# Editing a minibinder against proteasome subunit beta

A histidine stood out among the largely nonpolar side chains of this site, offering a ring that could both pack against a binder and hydrogen-bond to it. It lay on a helix of the target, proteasome subunit beta, and faced a helical minibinder of 63 residues.

Target sequence: MDNTIQRLKAGEVNLGTSIMAVAYEGGVVIGADSRTTTGAYIANRVTDKLTHISDRIYCCRSGSAADTQAVADAVTHHLSLFSVLHGQPDVSTAAQLFSQIVYSNKEQLSAGIIVAGWDKHNGGSVYNVPLGGGVFKQPWAIGGSGSAYIYGYCDSNFRSGWNREQTLEFVKNALSLAMRRDGSSGGTIRMAAIDEEGVERHFVPGDKLPELAEKIC

Starting binder sequence: SSPPMRAGVNLAIELLERGKREGGLSRKTQRIVERIKRAAAAGDFRRAVRLFDELIREYKREQ

The predicted pose of the binder on its target:
């Protein structure tokens, strides 16, 4: 269960949200809905929640928009220094750094973060950095309030060995399901496929979301 | 400055100290490291970040 909403102060913008990442053969897909809220009110319907961290490394964020932005800025800045001194960071390097900052400030932050990317040592990988700052390498990760509605779907439907297009379809379908069921989630889907060749962004407008939830499966 | 900025600056200082111990930093770059440490000790983490940017530019120029 995602508890990041429980730590929000009055008036904070909540990323809220439905976020996920999935590793595939040769890369990852990271994706999110686009809604942010303040209390019950929608603050933005088209937010880009996919945050660039370093070459071939992105994160998506849940909880406080301000808290998670501050953490992401700190990580991005550190990794720019790391790159100059040591070369391109691995995805695990980024995830550990997120974890160190979140853990050392856990009493003050509402931040759940999924880190996903590609590096030459490990290929595509996904790391879950939940509230409180653990680090878990996973074949897929989901987060935000909407994740409560898609755990079963993801457990039942995820298959190892997918290619990029199969993975994009899986993420689109999972997020669409979460967005239909979670009042804090909504808007559009943004995804990025990240691999050795680069970053490919995908956008699904709200009127083009799959109708998967209307079928009894 | 925010707690994540403070944490990030302190972790970046640790990275730079390792680089200094391993002999990978010029004397000019090492002097910038000392300025960063003084800014952080004074609680001026915004200045520390600007000095990190200066250090990166200098390191790249030396390569």
């Amino acid at each position: 269960m995602d508890n990041t909403i429980q730590r929000l102060k009055a008036g904070e913008v909540n990323l809220g949200t439905s976020i996920m990442a999935v590793a595939y053969e040769g890369g990852v897909v990271i994706g999110a809905d686009s809604r942010t809220t303040t209390g019950a009110y929608i603050a933005n319907r088209v937010t880009d929640k996919l945050t660039h961290i370093s070459d071939r490394i992105y994160c998506c964020r849940s909880g406080s928009a301000a808290d998670t932005q501050a953490v992401a800025d700190a990580v991005t800045h550190h990794l720019s220094l790391f790159s100059v001194l040591h070369g391109q960071p691995d995805v695990s390097t980024a995830a550990q750094l997120f974890s160190q900052i979140v853990y050392s400030n856990k009493e003050q932050l509402s931040a759940g973060i999924i880190v996903a990317g590609w590096d030459k040592h490990n290929g595509g990988s996904v790391y879950n950095v939940p509230l409180g700052g653990g680090v878990f390498k996973q074949p897929w990760a989901i987060g935000g309030s909407g994740s409560a509605y898609i755990y079963g779907y993801c457990d039942s439907n995820f298959r190892s060995g997918w290619n990029r297009e199969q993975t994009l379809e899986f993420v689109k379908n999972a997020l669409s399901l979460a967005m239909r069921r979670d009042g804090s989630s909504g808007g559009t889907i943004r995804m990025a496929a990240i691999d050795e060749e680069g970053v490919e962004r995908h956008f699904v407008p709200g009127d083009k979301l799959p109708e998967l939830a209307e079928k009894i499966c | 400055s925010s707690p994540p900025m403070r944490a990030g600056v302190n972790l970046a200082i640790e990275l730079l100290e390792r680089g200094k111990r391993e002999g990978g930093l010029s004397r000019k770059t090492q002097r910038i490291v000392e300025r960063i440490k003084r800014a952080a000790a004074a609680g001026d983490f915004r200045r520390a970040v600007r000095l990190f940017d200066e250090l990166i530019r200098e390191y790249k120029r030396e390569q």

All structures and binding effects here were computed rather than measured, and may be mistaken.

That histidine was target H77. In the starting model, V49 and F52 on the binder's third helix rested against it and D53 hydrogen-bonded to it, while I56, Y59 and K60 continued along the target between S80 and L85. On the binder's first helix, P3, P4, A7 and L11 covered a patch that included target A70, I101 and L109, and L15 and L16 met target L81.

Each variant carried one edit and was compared with the parent, meaning the best design up to that point.

## G24M

Following G24M, the complex showed greatly improved predicted binding. G24, in a binder loop, had made no lasting contact with the target, whereas methionine reached target L85 and H86. Its long, flexible, nonpolar side chain probably covered surface that glycine had left exposed. This variant became the parent.

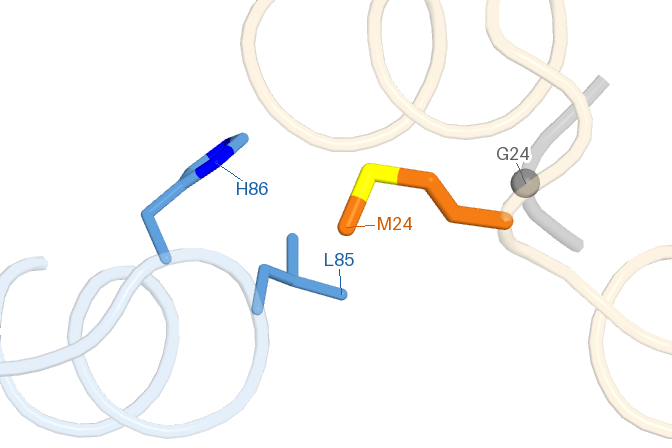
G24M beside target L85 and H86, with the old residue in gray, the new side chain in orange and the target's residues in blue. The close-ups each come from a single predicted structure, whose polar contacts are dashed; a bond that most other predictions lack is treated as absent in the text.

## K60H

The complex with the binder bearing K60H was predicted to be looser than with the parent. Lysine and histidine both lay against target V84 from the third helix, so the contacts did not explain the loss. A rigid ring may have fitted this spot less comfortably than a flexible chain. K60 was kept.

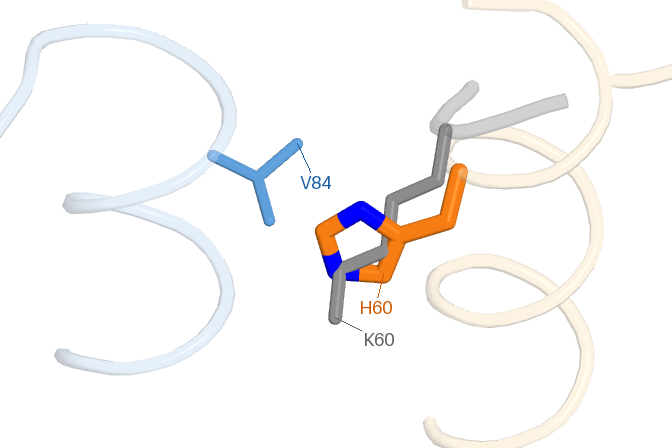
K60H beside target V84.

## G19A

The computed effect of G19A on binding was positive. Glycine at this first-helix position had no consistent partner, but the methyl group of alanine met target L85. Alanine also favors a helix more than glycine does, so the gain could have come from packing, a steadier helix or both. A19 joined M24 in the parent.

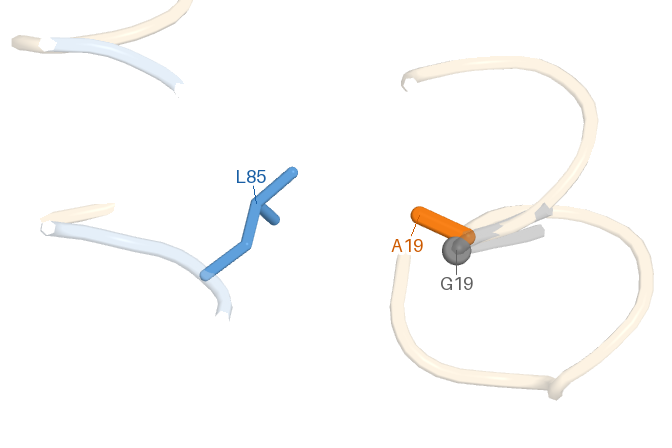
G19A beside target L85.

## L16V

When L16V was introduced, the prediction was tighter binding. Both side chains touched target L81 from the first helix, and no new contact accounted for the difference. One possible reading was that the shorter valine fitted the available space more easily while remaining nonpolar. V16 was carried forward with A19 and M24.

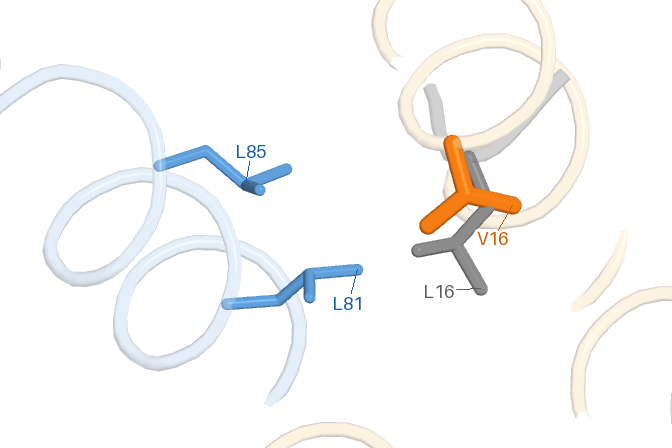
L16V with target L81 and L85.

## A12D

The thing to know about A12D was that it left the modelled binding about where it had been. Alanine, on the first helix, had only grazed target H78 and L81. Aspartate pressed against both and formed hydrogen bonds to target H77 and H78. Taking a charged group out of water has a cost, which may have cancelled what those bonds offered. The parent retained A12.

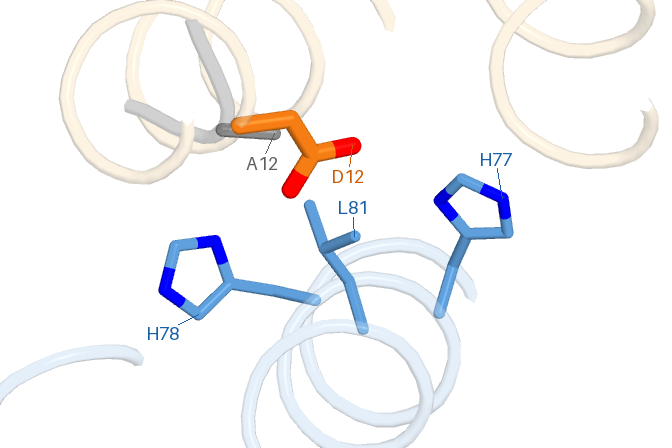
A12D with target H77, H78 and L81.

## F52V

Following F52V, predicted binding was essentially unchanged. Valine on the third helix maintained the contacts that phenylalanine had made with target H77 and L81. This suggested that an aromatic ring was dispensable here and that a smaller nonpolar group could serve. With no clear gain, the edit was not adopted.

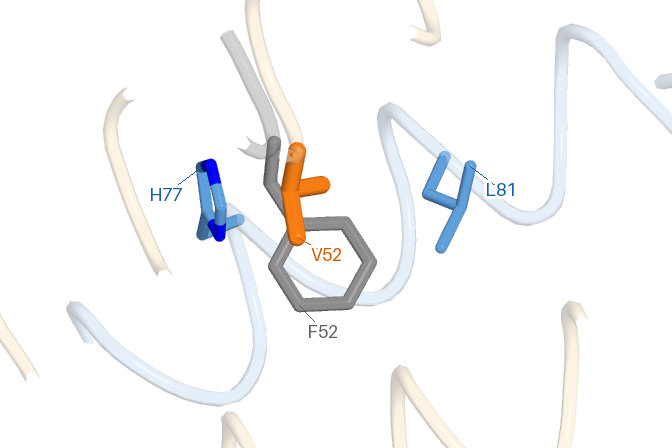
F52V with target H77 and L81.

## P4Y

The complex carrying P4Y was expected to be about as tight as the parent's. Proline, near the start of the first helix, had sat against target A70, V71 and L109. Tyrosine preserved those contacts, reached target N105 and D67, and hydrogen-bonded to D67. Meanwhile, binder P3 lost its contact with N105, so gains and losses may have balanced. P4 stayed.

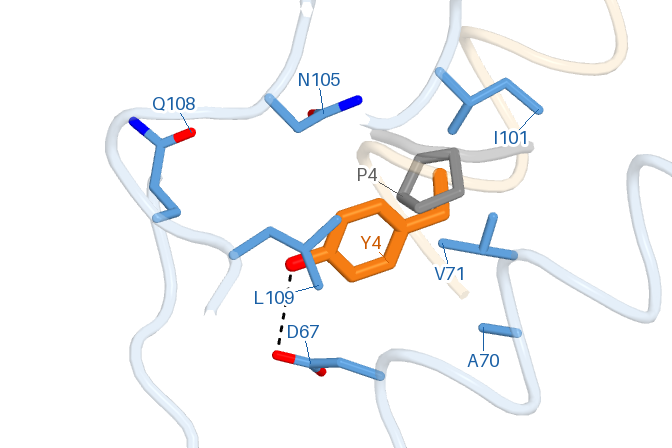
P4Y among target D67, A70, V71, I101, N105, Q108 and L109.

## V49L

The predicted effect of V49L on binding was neutral. Leucine leaned on target H77 from the third helix, as valine had, but the hydrogen bond between binder D53 and H77 disappeared. The larger side chain may have made up in packing for what it disturbed nearby, a reason to look beyond the edited residue. V49 remained.

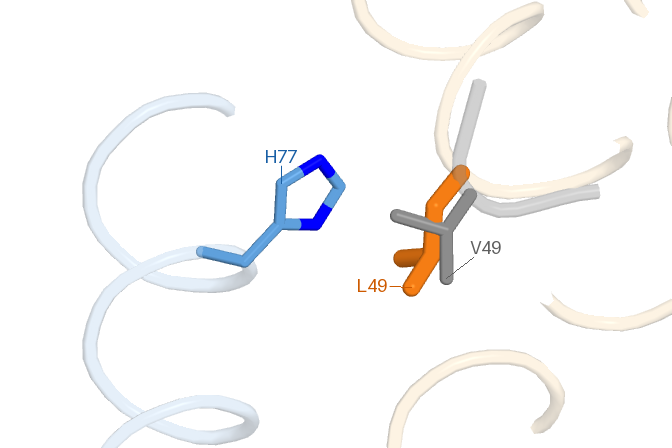
V49L beside target H77.

## K60T

With K60T introduced, computed binding held steady. The short threonine only brushed target V84, against which lysine had packed. Close contact from this third-helix position therefore seemed unnecessary, and the earlier loss with histidine more likely reflected something about that ring than the removal of lysine. The parent kept K60.

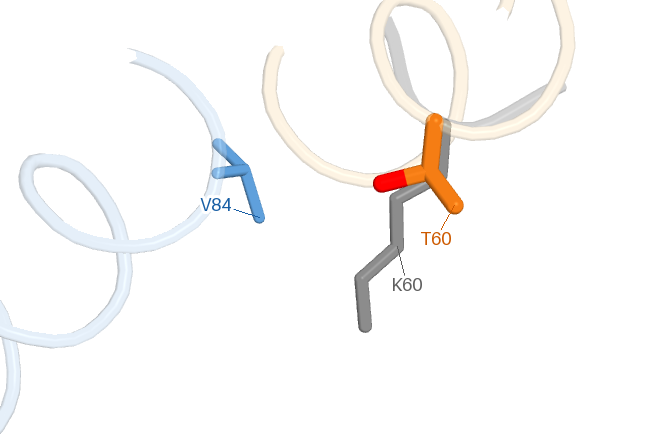
K60T beside target V84.

## L15K

The main point about L15K was that it severely weakened the predicted interaction. Leucine on the first helix had nestled among target H78, L81, F82 and L85. With lysine, the binder could not be placed reliably on the target, so no new contacts could be described. The likely cause was the cost of putting a charge into a largely hydrophobic pocket. L15 was retained.

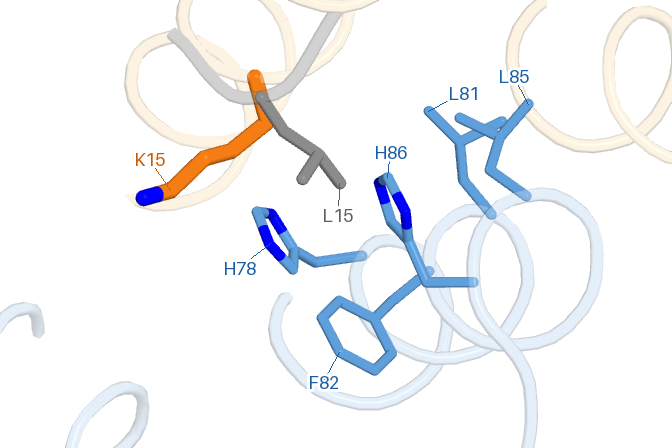
L15K with target H78, L81, F82, L85 and H86.

## L25F

Following L25F, the complex showed much the same predicted binding. Leucine in the binder's loop had scarcely reached target L85, and phenylalanine made fuller contact. However, binder A19 lost its own contact with L85, suggesting that the edit merely exchanged one partner of that leucine for another. It was not carried forward.

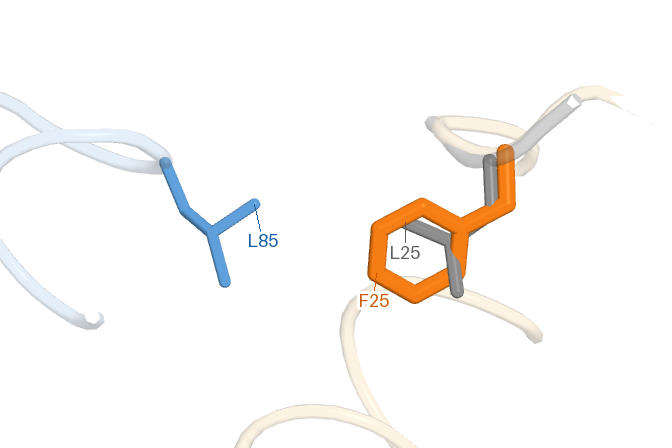
L25F beside target L85.

## D53L

The binder bearing D53L was predicted to form a looser complex than the parent did. Aspartate on the third helix had hydrogen-bonded to target H77, whereas leucine could form no such bond and hardly touched the ring. V49L had lost the same bond without a net penalty, so the trouble here may have been losing it with nothing in return. D53 stayed.

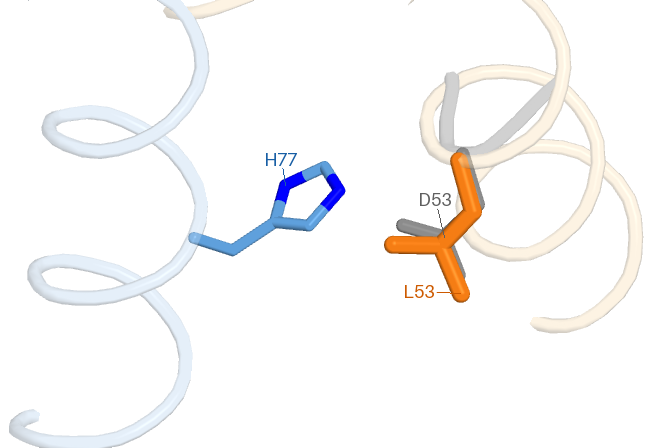
D53L beside target H77.

## A19G

The modelled effect of A19G on binding was negative. Restoring glycine to the first helix removed the methyl group that had rested on target L85 and left no stable contact in its place. This reversal agreed with the earlier G19A result and indicated that alanine still mattered with V16 present. A19 was kept.

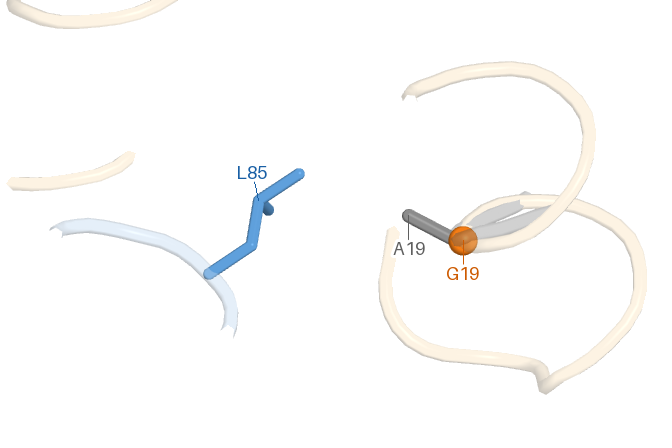
A19G beside target L85.

## P4E

Introducing P4E led to looser predicted binding. Glutamate retained proline's contacts with target A70, V71 and L109 and added I101, but it brought a negative charge close to target D67. Binder P3 also lost touch with target N105. Because the tolerated tyrosine had caused that same loss, repulsion from D67 was the more plausible explanation. The first helix kept P4.

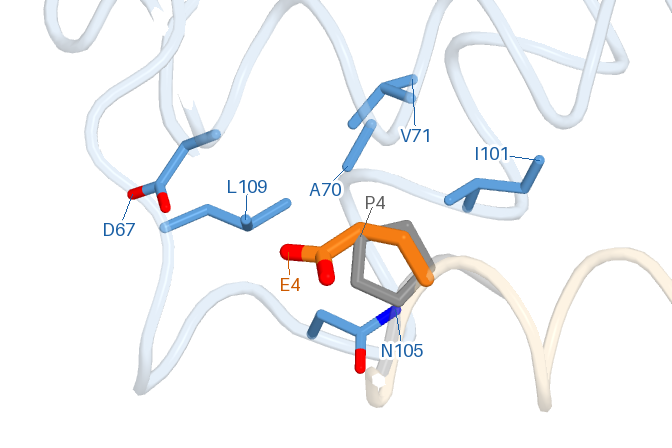
P4E among target D67, A70, V71, I101, N105 and L109.

## L55V

The thing to note about L55V was that it made little difference to the predicted interaction. Both leucine and valine made only glancing contact with target L81 from the third helix. Shortening a side chain so lightly engaged probably cost the interface little and offered it little. The parent was unchanged.

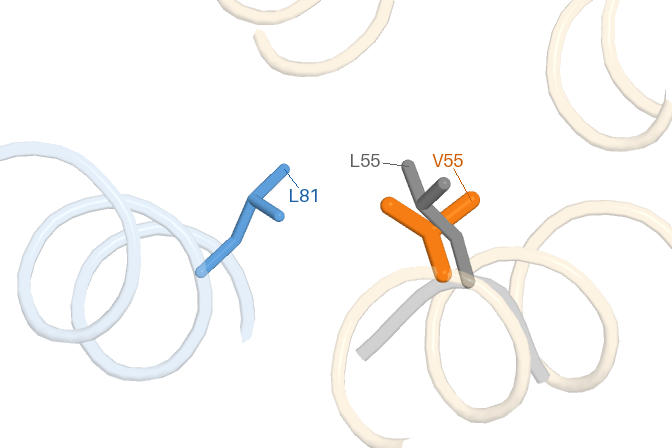
L55V beside target L81.

## F52N

Following F52N, the complex showed impaired binding in the prediction. Asparagine still met target H77 but gave up phenylalanine's contact with L81, and new contacts from binder I56 to target S80 and V84 did not compensate. Since valine had reached L81 and been tolerated, this third-helix position appeared to need nonpolar character more than bulk. F52 remained.

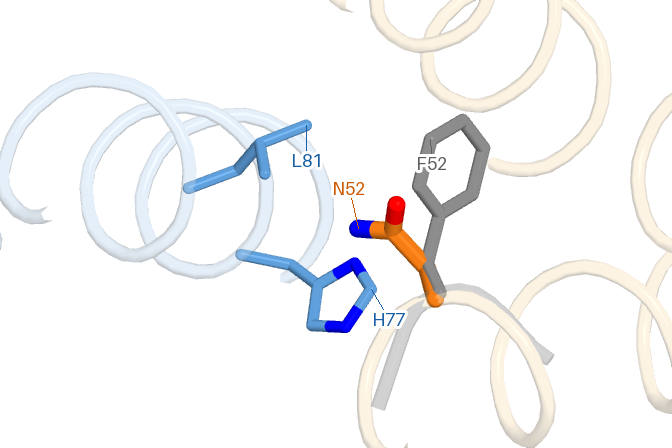
F52N with target H77 and L81.

## R46E

The complex containing R46E was computed to be about as tight as the parent's. Neither arginine nor glutamate made persistent contact with the target from this part of the third helix. Even a charge reversal was tolerated, presumably because it lay away from the interface. The edit was set aside.

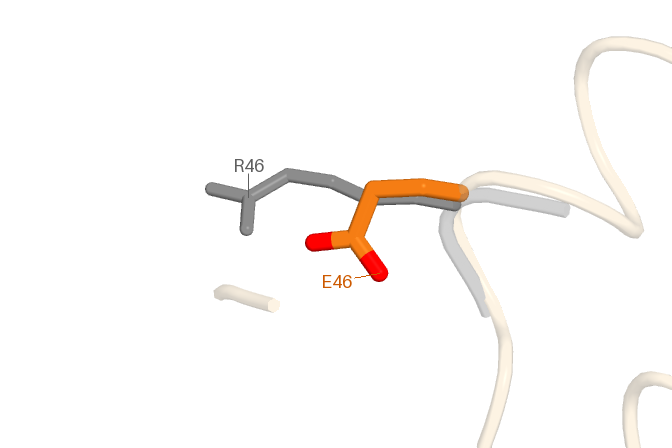
R46E, with no target residue near enough to be drawn.

## V16M

The predicted effect of V16M on binding was negative. Methionine kept valine's contact with target L81 and extended to L85, so the loss could not be put down to a missing contact. Valine had now outranked both leucine and methionine, which suggested that this first-helix position suited a compact side chain better than a long one. V16 stayed.

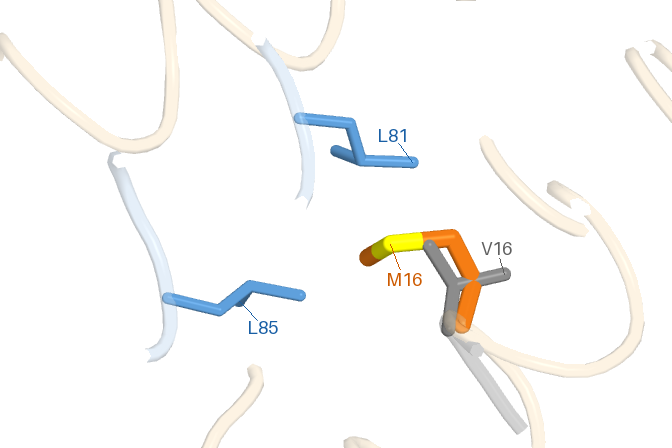
V16M with target L81 and L85.

## The final design: L16V/G19A/G24M

The best design combined L16V/G19A/G24M. It was predicted to bind far better than the start, and its interface was modelled with confidence.

Final binder sequence: SSPPMRAGVNLAIELVERAKREGMLSRKTQRIVERIKRAAAAGDFRRAVRLFDELIREYKREQ

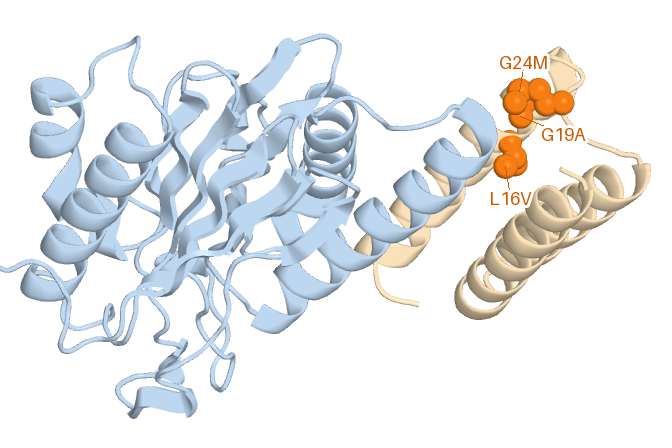
The whole final complex, with the target in pale blue, the binder in pale orange and the side chains of L16V/G19A/G24M as orange spheres.

## What this target wants from a binder

The predictions favored well-fitted nonpolar coverage of the target helix from H77 to H86. At its center, binder L15 sat among target H78, L81, F82 and L85. Around it, they favored a compact valine at binder position 16 against L81, alanine at 19 against L85, and methionine at 24 reaching L85 and H86. Facing target H77, they preferred aspartate to leucine at binder position 53, along with a nonpolar residue at 52, large or small, that also reached L81. Binder A7, L11, I56 and Y59 supplied further packing, although no variant tested them.

The predictions disfavored lysine at binder position 15 most strongly. They also argued against glycine at 19 or 24, longer side chains at 16, asparagine at 52, histidine at 60, and a negative charge at 4 near target D67. Extra hydrogen bonds from binder positions 4 and 12 brought no clear predicted gain, so a side chain's fit and chemistry were better guides than added contacts alone.